Mutating an antibody Fv against a CDGSH iron-sulfur domain

A histidine marks the site: it closes the motif that gives CDGSH domains their name and lies in a short helix beside loops and arginine-bearing strands. The target was a CDGSH iron-sulfur domain-containing protein from Acidobacteriota, possibly one domain of a larger chain. All structures and binding outcomes here were computed, and none was measured.

Target: MGDFKVIVRNNGPYRLEGEGITICDQEGRVYGLAGRTVVSLCRCGHSANKPFCDGTHNKVGFQSECQAHELPPPQAEGVVTERRMIEENPGESDWCSSRTA

Starting Fv: VH: QVQLVQSGAEVKKPGSSVKVSCKASGGSFSNYAISWVRQAPGQGLEWMGGIIPIFGIINYAQKFQGRVTITADESTSTAYMELSSLRSEDTAVYYCARGDDETYQDFYYWFIGLEIWGQGTTVTVSS VL: QSALTQPASVSASPGQSITISCTGTSSDVRNLDDASWYQQHPGKAPKLLIFDVSKRPSGVSHRFSGSKSGNTASLTISGLQAEDEADYYCASAAVGDYGVFGTGTKVTVL

Computed backbone of the complex, before any changes:
């Protein structure tokens, strides 16, 4: 199982850096990354190659600056399952089951 | 391994157009962005625009919008840049350039990590 | 078009280190997280030295390093040599354009 981080770039994409990056469509099919360890995902909604960033956020003047903050705790009933675990051991999914136990 | 070979020098009159070619050899063409960059004598580099042939995506620098046309022919692995309504200040060396496998990891860097450059094409605009 | 501002010239003696700055505004150049650097000798095409802020393509000397802080990217040349005398340009994407080059810096080796 690889480790990667997501960097939310000001005025730009979600940048994933690291190893073991798996991106799936909603049917669970895996996007081919051709061995990339750096991949950016569209945040502005205007890429011509979604879900991947193609730099269009610059053309449209996308503005969004983010500062890290804490989310409130989840409620005891309705504990989020695999999302709490993705930072170190991506959860189970049939279509992304190689999300890798 | 990939080489970009450009067409030869041109002398043009004001008001005319010039079309510079950039042929890729020794590697893939269609899935790499090709940028056009010019440099007037004694001046800095200017990005003019670029094309991603496989997606048909064409981007022009605001300064050249309306005067520049960038195209590609996948069957000949050749990109073209045409600059119209030439003026004396368009006298410059015109380069084509692209990324390669090291700089091409992320689509975001396609136009600014220019690893491979053509030899340049001198365009002189004079009366 | 958006500008990336560089000092016009920098000089130093062989063996010294120099740093070239490349400064943009947040409205024109979004974050310089994509900064690249080019070396150009007279009559030659530019040569890529640094991309993605700090990465070197194969074949580029480790004497060249890149960094950024805020809206300023920096190229450092350590152990300055005679062949480092050249023009240096930074580049980044900018609002409305997919690429913009800095104003250029002439490096003179004394």
């Amino acid at each position: 199982m690889g480790d990667f981080k997501v960097i939310v770039r000001n005025n730009g994409p979600y940048r994933l850096e690291g190893e073991g990056i798996t991106i799936c469509d909603q049917e669970g099919r895996v996007y081919g990354l051709a061995g990339r360890t750096v991949v950016s995902l569209c945040r502005c909604g205007h890429s011509a190659n979604k879900p991947f960033c193609d730099g269009t956020h610059n053309k449209v003047g996308f503005q969004s600056e983010c500062q890290a903050h804490e989310l409130p705790p989840p409620q005891a009933e309705g504990v989020v399952t695999e999302r709490r675990m993705i930072e170190e051991n991506p959860g189970e999914s049939d279509w992304c089951s190689s999300r890798t136990a | 391994q990939v080489q970009l070979v450009q067409s030869g020098a041109e002398v043009k009159k004001p008001g005319s157009s010039v079309k510079v070619s950039c042929k890729a050899s020794g590697g893939s063409f269609s899935n790499y962005a090709i940028s056009w960059v010019r440099q007037a004598p004694g001046q800095g580099l200017e990005w003019m625009g670029g094309i991603i042939p496989i997606f048909g995506i064409i981007n022009y620098a605001q300064k050249f919008q309306g005067r520049v046309t960038i195209t590609a022919d996948e069957s000949t692995s050749t990109a073209y840049m045409e600059l119209s309504s030439l003026r004396s200040e368009d006298t410059a060396v015109y380069y084509c350039a692209r990324g390669d496998d090291e700089t091409y990891q992320d689509f975001y860097y396609w136009f600014i990590g220019l690893e491979i450059w053509g030899q340049g094409t001198t365009v002189t605009v004079s009366s | 078009q958006s500008a990336l501002t560089q000092p016009a010239s920098v000089s130093a003696s062989p063996g010294q280190s120099i740093t070239i700055s490349c400064t943009g505004t947040s409205s024109d150049v979004r974050n310089l997280d994509d900064a690249s650097w080019y070396q150009q000798h007279p009559g030659k095409a530019p040569k890529l030295l640094i991309f993605d802020v700090s990465k070197r393509p194969s074949g580029v000397s480790h004497r060249f390093s890149g960094s950024k802080s805020g809206n300023t990217a920096s190229l450092t040349i350590s152990g300055l040599q005679a062949e480092d005398e050249a023009d240096y340009y930074c580049a980044s994407a900018a609002v409305g354009d997919y690429g913009v080059f800095g104003t250029g810096t002439k490096v003179t080796v004394l």

Numbering runs sequentially along each chain, with antibody residues marked VH or VL. Each variant was built on and compared with the incumbent, the best design up to that point.

1. VH T103N + VH Q105Y + VL L32Y altered CDR-H3 and CDR-L1. Of the old residues, only VH Q105 had a steady contact, a backbone hydrogen bond to target R36. Predicted affinity rose, and the variant became the incumbent. In a shifted pose, VH N103 paired backbone to backbone with target T37 and V38, and VH Y105 with target V38 and S40. The VH Y105 ring packed on target R36 and F52, and the residue hydrogen-bonded to target N49, while VL Y32 made no steady contact. Pairing along the target strand probably helped, though no single mutation can be credited.

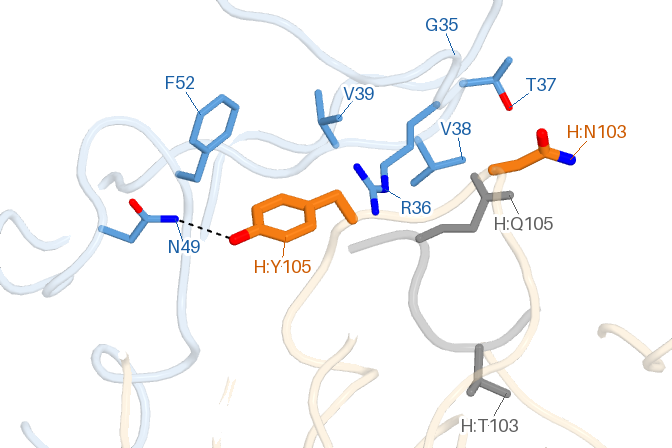
VH Q105Y + VH T103N near target R36, T37, V38 and F52, with old side chains gray, new ones orange and target residues blue. Throughout, dashed lines are the polar contacts of just the one model drawn; the text goes by what most predictions agree on, which may be fewer bonds.

2. VH F107R + VL R30Q replaced a CDR-H3 ring lying against target G55 and H57 and a CDR-L1 arginine that grazed target N11. Predicted affinity fell sharply. No reliable complex was obtained, but a flexible cation plausibly substituted poorly for a flat, nonpolar ring.

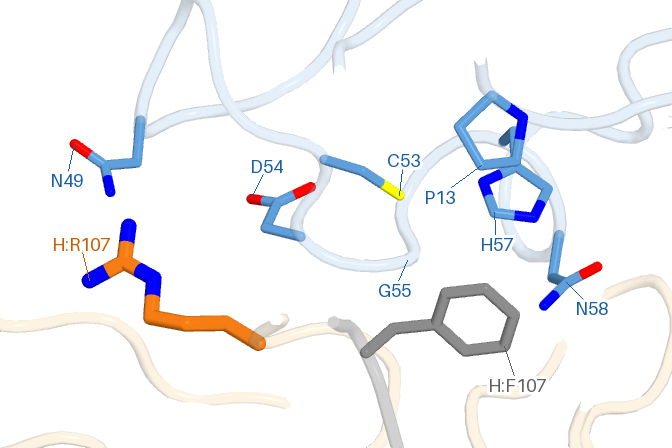
VH F107R beside target C53, G55 and H57.

3. VL V95I + VL Y98F changed CDR-L3, where the valine brushed target N58 and G61 and the tyrosine packed on target G55 and K59. The variant outperformed the incumbent in silico and replaced it. The new residues touched the target only lightly, which explains little. Elsewhere, VH Y108 gained packing on target H57 and VL K55 a salt bridge with target E17, so the benefit may have been indirect.

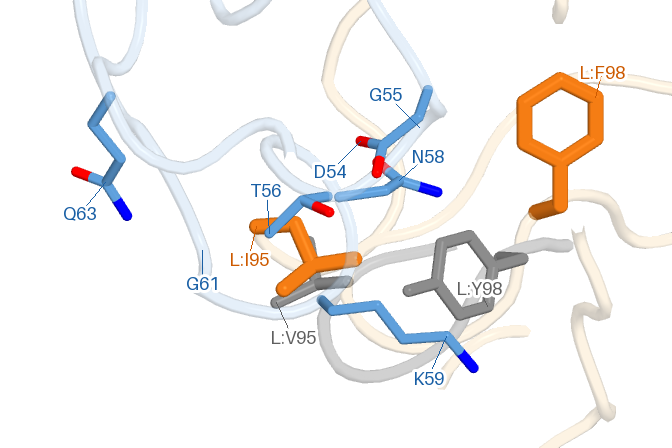
VL Y98F + VL V95I near target G55, N58, K59 and G61.

4. In VH Y104F + VH F107S + VL R30T, the old residues respectively packed on target V38, packed on target C53 and G55, and formed a salt bridge with target E65. The combination was predicted to diminish binding. VH F104 moved to target R36, the serine and threonine made no steady contact, and VH Y105 lost its bonds to target S40 and N49. Serine was probably too small to cover the loop as the ring had.

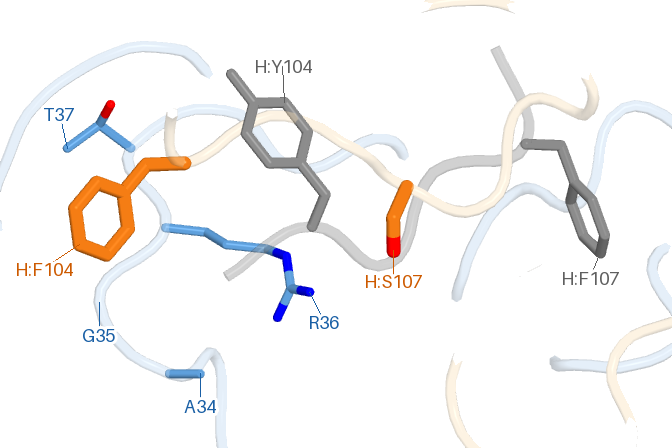
VH F107S + VH Y104F near target G35, R36 and T37, with the old binder laid onto the new pose.

5. VH Y104H + VH Y108I + VL I95L exchanged two tyrosines and a residue that grazed target N58 and G61. VH Y104 had rested on target V38, while VH Y108 had packed on target R9, P13 and H57 and hydrogen-bonded to that histidine. The variant underperformed badly in silico, with no dependable pose. Isoleucine offers neither a ring nor a hydroxyl, a possible cause among the three changes.

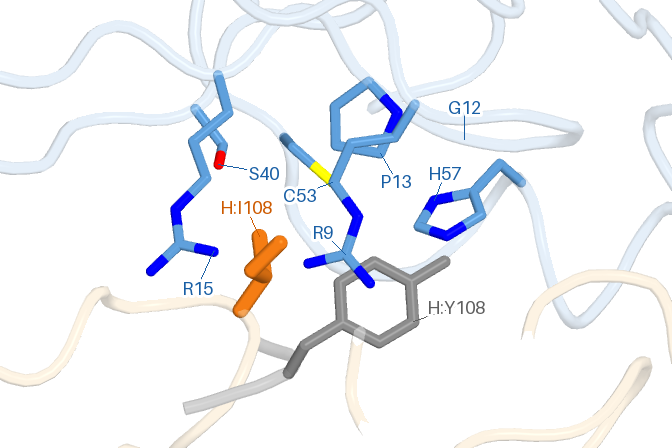
VH Y108I near target R9, P13 and H57, with the variant laid onto the earlier pose.

6. VH E102P + VL R30G + VL G99M removed a CDR-H3 glutamate that skimmed target R36, the arginine paired with target E65, and a CDR-L3 glycine without steady contacts. Predicted affinity rose, and all three mutations were carried forward. The proline still skimmed target R36, and the other two made no steady contact. However, VH D106 gained a salt bridge with target R15, and VL N31 gained hydrogen bonds to target N11 and Q63. Proline restricts a backbone and glycine frees it, so the loops may have settled differently.

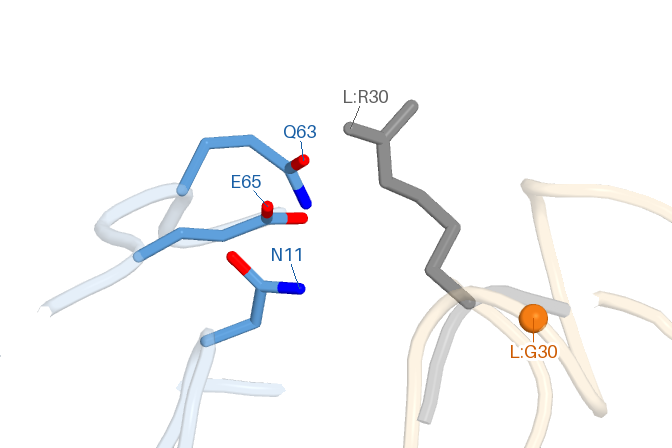
VL R30G near target N11, Q63 and E65.

7. VH F107M + VL D52S + VL F98S replaced the ring on target C53, G55 and H57, a CDR-L2 aspartate bridging target R9 and R15, and the ring on target N58 and K59. Predicted affinity dropped steeply, and no trustworthy pose emerged. Losing both aromatic surfaces and the charge that complemented the arginines was probably too much at once.

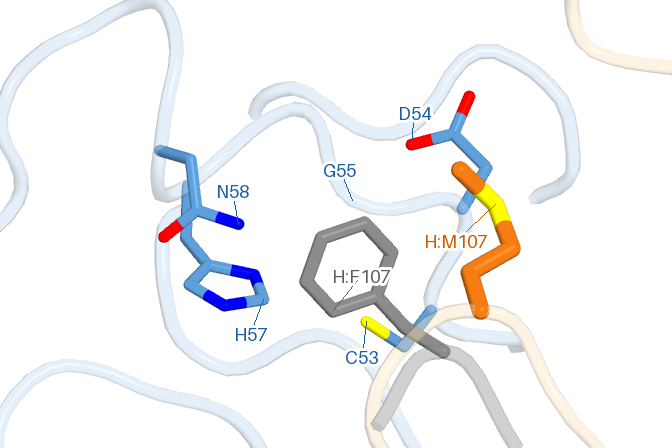
VH F107M beside target C53, G55 and H57.

8. VH Y108K + VL Y32H + VL D34Q changed residues that respectively packed on target R9 and P13, hydrogen-bonded to target N58, and lightly touched target R9. The set was predicted to diminish binding greatly, and its pose was uncertain. Adding a cation and removing an anion near target R9 may have been electrostatically unfavorable.

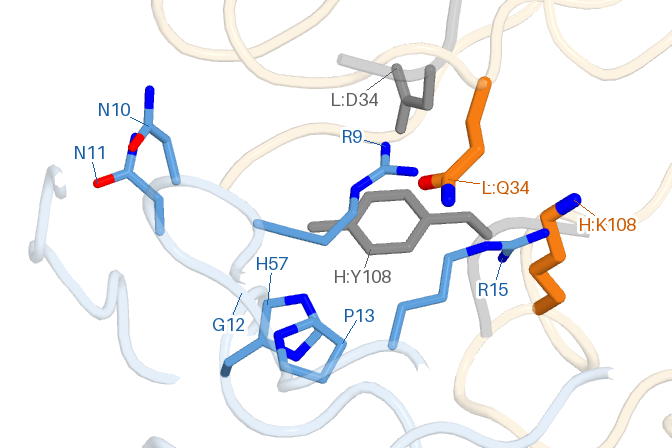
VH Y108K + VL D34Q near target R9, P13 and R15.

9. VH Y105F + VL D33Y removed the hydroxyl from the ring on target R36 and F52 and replaced a CDR-L1 aspartate whose backbone bonded to target R9. The variant underperformed in silico. VH F105 kept the packing and backbone pairing. VL Y33 packed on target I7, R9 and R15, but VL N31 lost its hold on target N11, suggesting that the bulky ring disturbed CDR-L1.

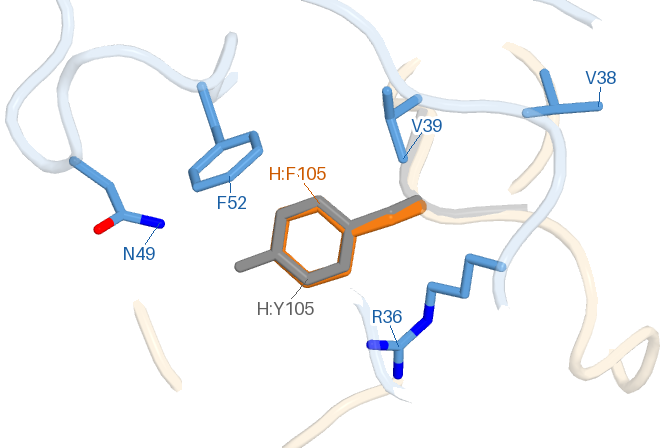
VH Y105F near target R36, V38 and F52.

10. VH D106E lengthened by one methylene the side chain that formed a salt bridge with target R15 and a hydrogen bond with target S40. Predicted affinity fell. Glutamate kept both interactions, yet VH Y105 lost its backbone pairing with target S40, and VH F107 its packing on target G55. The extra length apparently displaced the neighbors despite the conserved charge.

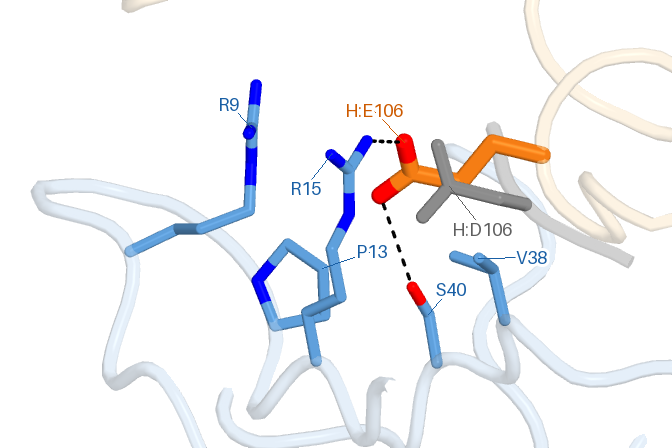
VH D106E near target R15 and S40.

11. VH Y108F + VL D33N made conservative changes to the ring on target R9 and P13 and the aspartate backbone-bonded to target R9. Predicted affinity fell markedly. VL N33 kept its bond, but VH F108 packed on target H57 instead, and VL G96 and VL D97 lost backbone bonds to target N58. The hydroxyl, the negative charge or both may have helped position the loops.

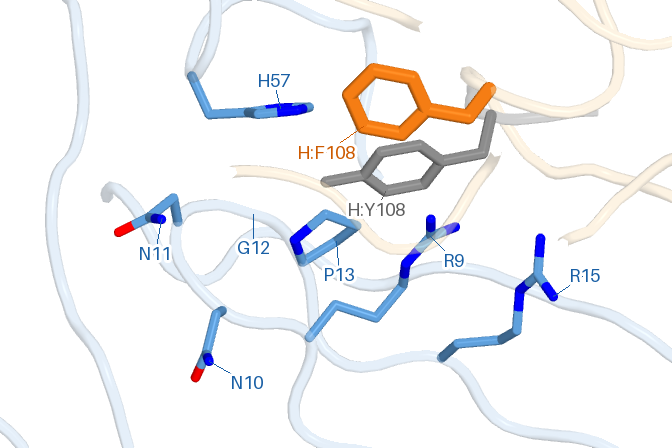
VH Y108F near target R9, P13 and H57.

12. VH D106E + VH F107Q + VL Y32F altered the aspartate at target R15 and S40, the ring on target C53, G55 and H57, and the tyrosine bonded to target N58. The variant underperformed by a wide margin in silico. VL F32 packed on target N58, but neither new VH residue made a steady contact, and VH Y108 left target R9 and P13. The other mutations probably compounded the cost already seen for glutamate alone.

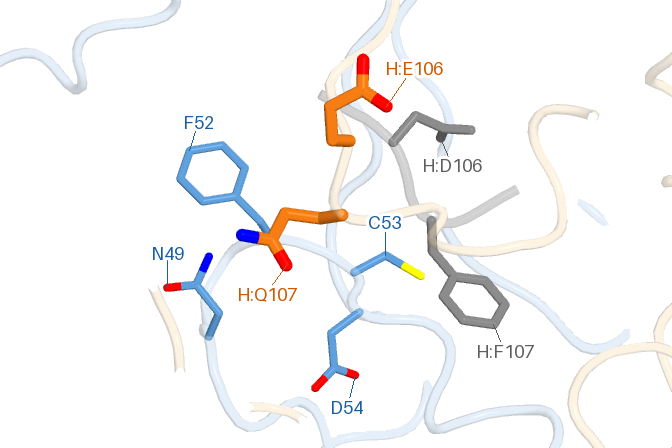
VH D106E + VH F107Q near target F52, C53 and D54, with the old binder laid onto the new pose.

13. VH G113I put a branched side chain at a CDR-H3 position with no steady target contact. It was predicted to boost binding and joined the incumbent. Isoleucine made no steady contact either, but VH Y104 gained a backbone bond to target R36, VH D106 packed on target S40, and VH F107 packed on target N49. Some contacts were lost, including the salt bridge from VH D106 to target R15. Replacing a flexible glycine may have braced the loop.

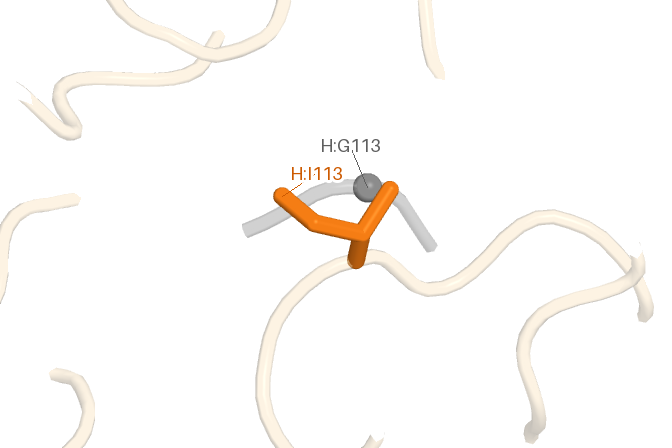
VH G113I, with no target residue close enough to be drawn.

14. VH I58G + VH F107I + VL Y32L changed a CDR-H2 residue without steady contacts and two rings. VH F107 had packed on target N49 and D54 and paired with the backbone of target C53, while VL Y32 had packed on target N11. Predicted affinity fell a long way. The pose shifted, VH I107 only brushed the target, VL L32 lost contact, and VH N103 no longer paired with target V38. Aliphatic side chains seemed unable to stand in for the rings.

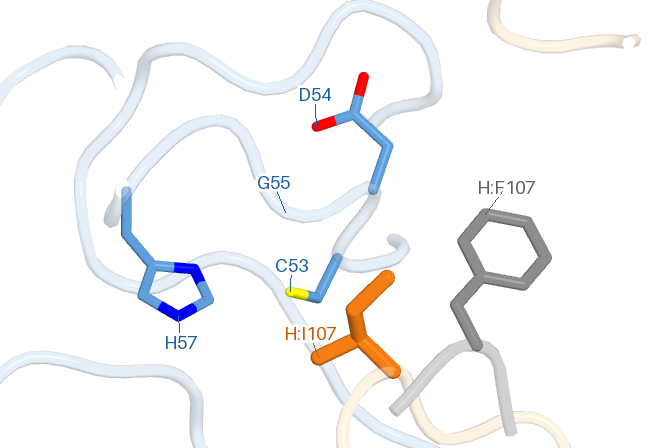
VH F107I near target C53, D54, G55 and H57, with the old binder laid onto the new pose.

15. VL Y32Q alone replaced the ring packed on target N11. It was predicted to diminish binding severely and left no reliable pose. This isolated the importance of the tyrosine, whose broad, rigid face a flexible amide presumably could not reproduce.

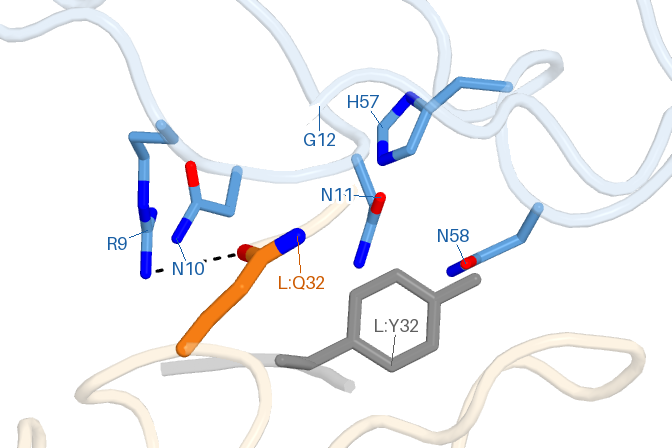
VL Y32Q near target N11 and N58.

16. VH D106H + VL Y32S exchanged the aspartate that bonded to and packed on target S40, together with the tyrosine on target N11. The variant greatly underperformed in silico, and its placement was uncertain. Histidine is bulkier than aspartate and lacks its negative charge, although losing the tyrosine might have sufficed.

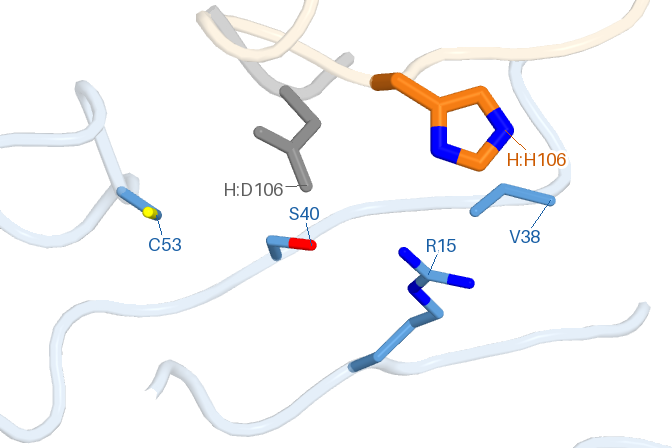
VH D106H near target R15, V38 and S40.

17. In VH N59Y + VH Y108R + VL D34N, the old residues respectively hydrogen-bonded from CDR-H2 to target K59, packed on target G55, H57 and N58, and grazed target R9. Predicted affinity plunged, with no credible pose. As in variant 8, a ring had become a cation and a nearby acid had been neutralized, which likely suited this arginine-bearing surface poorly.

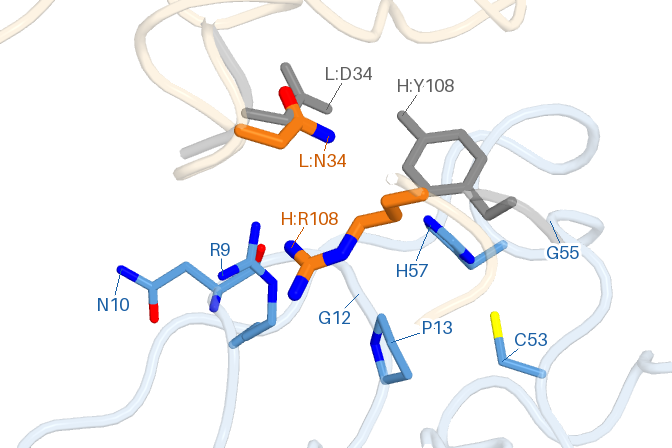
VH Y108R + VL D34N near target R9, G55 and H57, with the variant laid onto the earlier pose.

Variant 13 was the best overall, with a confidently modelled interface and predicted affinity far above that of the starting Fv. It carried VH E102P + T103N + Q105Y + G113I and VL R30G + L32Y + V95I + Y98F + G99M.

Final Fv: VH: QVQLVQSGAEVKKPGSSVKVSCKASGGSFSNYAISWVRQAPGQGLEWMGGIIPIFGIINYAQKFQGRVTITADESTSTAYMELSSLRSEDTAVYYCARGDDPNYYDFYYWFIILEIWGQGTTVTVSS VL: QSALTQPASVSASPGQSITISCTGTSSDVGNYDDASWYQQHPGKAPKLLIFDVSKRPSGVSHRFSGSKSGNTASLTISGLQAEDEADYYCASAAIGDFMVFGTGTKVTVL

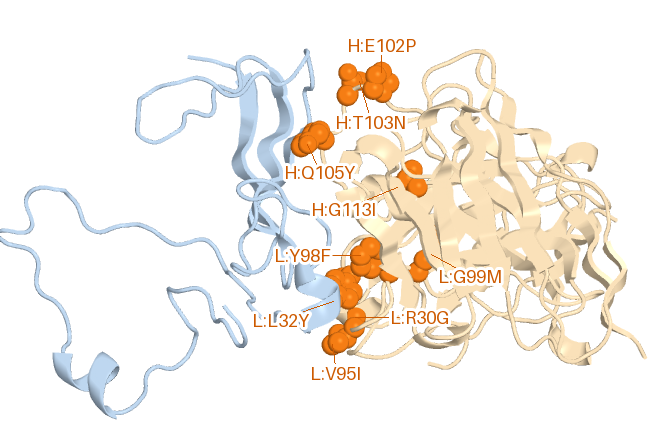
The final complex, with the target pale blue, the binder pale orange and side chains that differ from the start as orange spheres.

The predictions favored a CDR-H3 that paired its backbone with target T37, V38 and S40 through VH N103 and Y105, with a ring at VH 105 covering target R36 and F52 and a short aspartate at VH 106. They also favored phenylalanine at VH 107 along the loop around target C53 and tyrosine at VH 108 beside target H57. Every variant that replaced either ring fared worse, though always alongside other mutations. Behind these contacts, isoleucine was preferred to glycine at VH 113.

In VL, the favored arrangement placed N31 and an aromatic Y32 against target N11, an acidic D52 opposite target R9 and R15, and the CDR-L3 backbone and F98 against target N58. The predictions argued against lengthening VH D106, giving up VL Y32 or the CDR-H3 rings, and adding positive charge or removing acids near the target's arginines.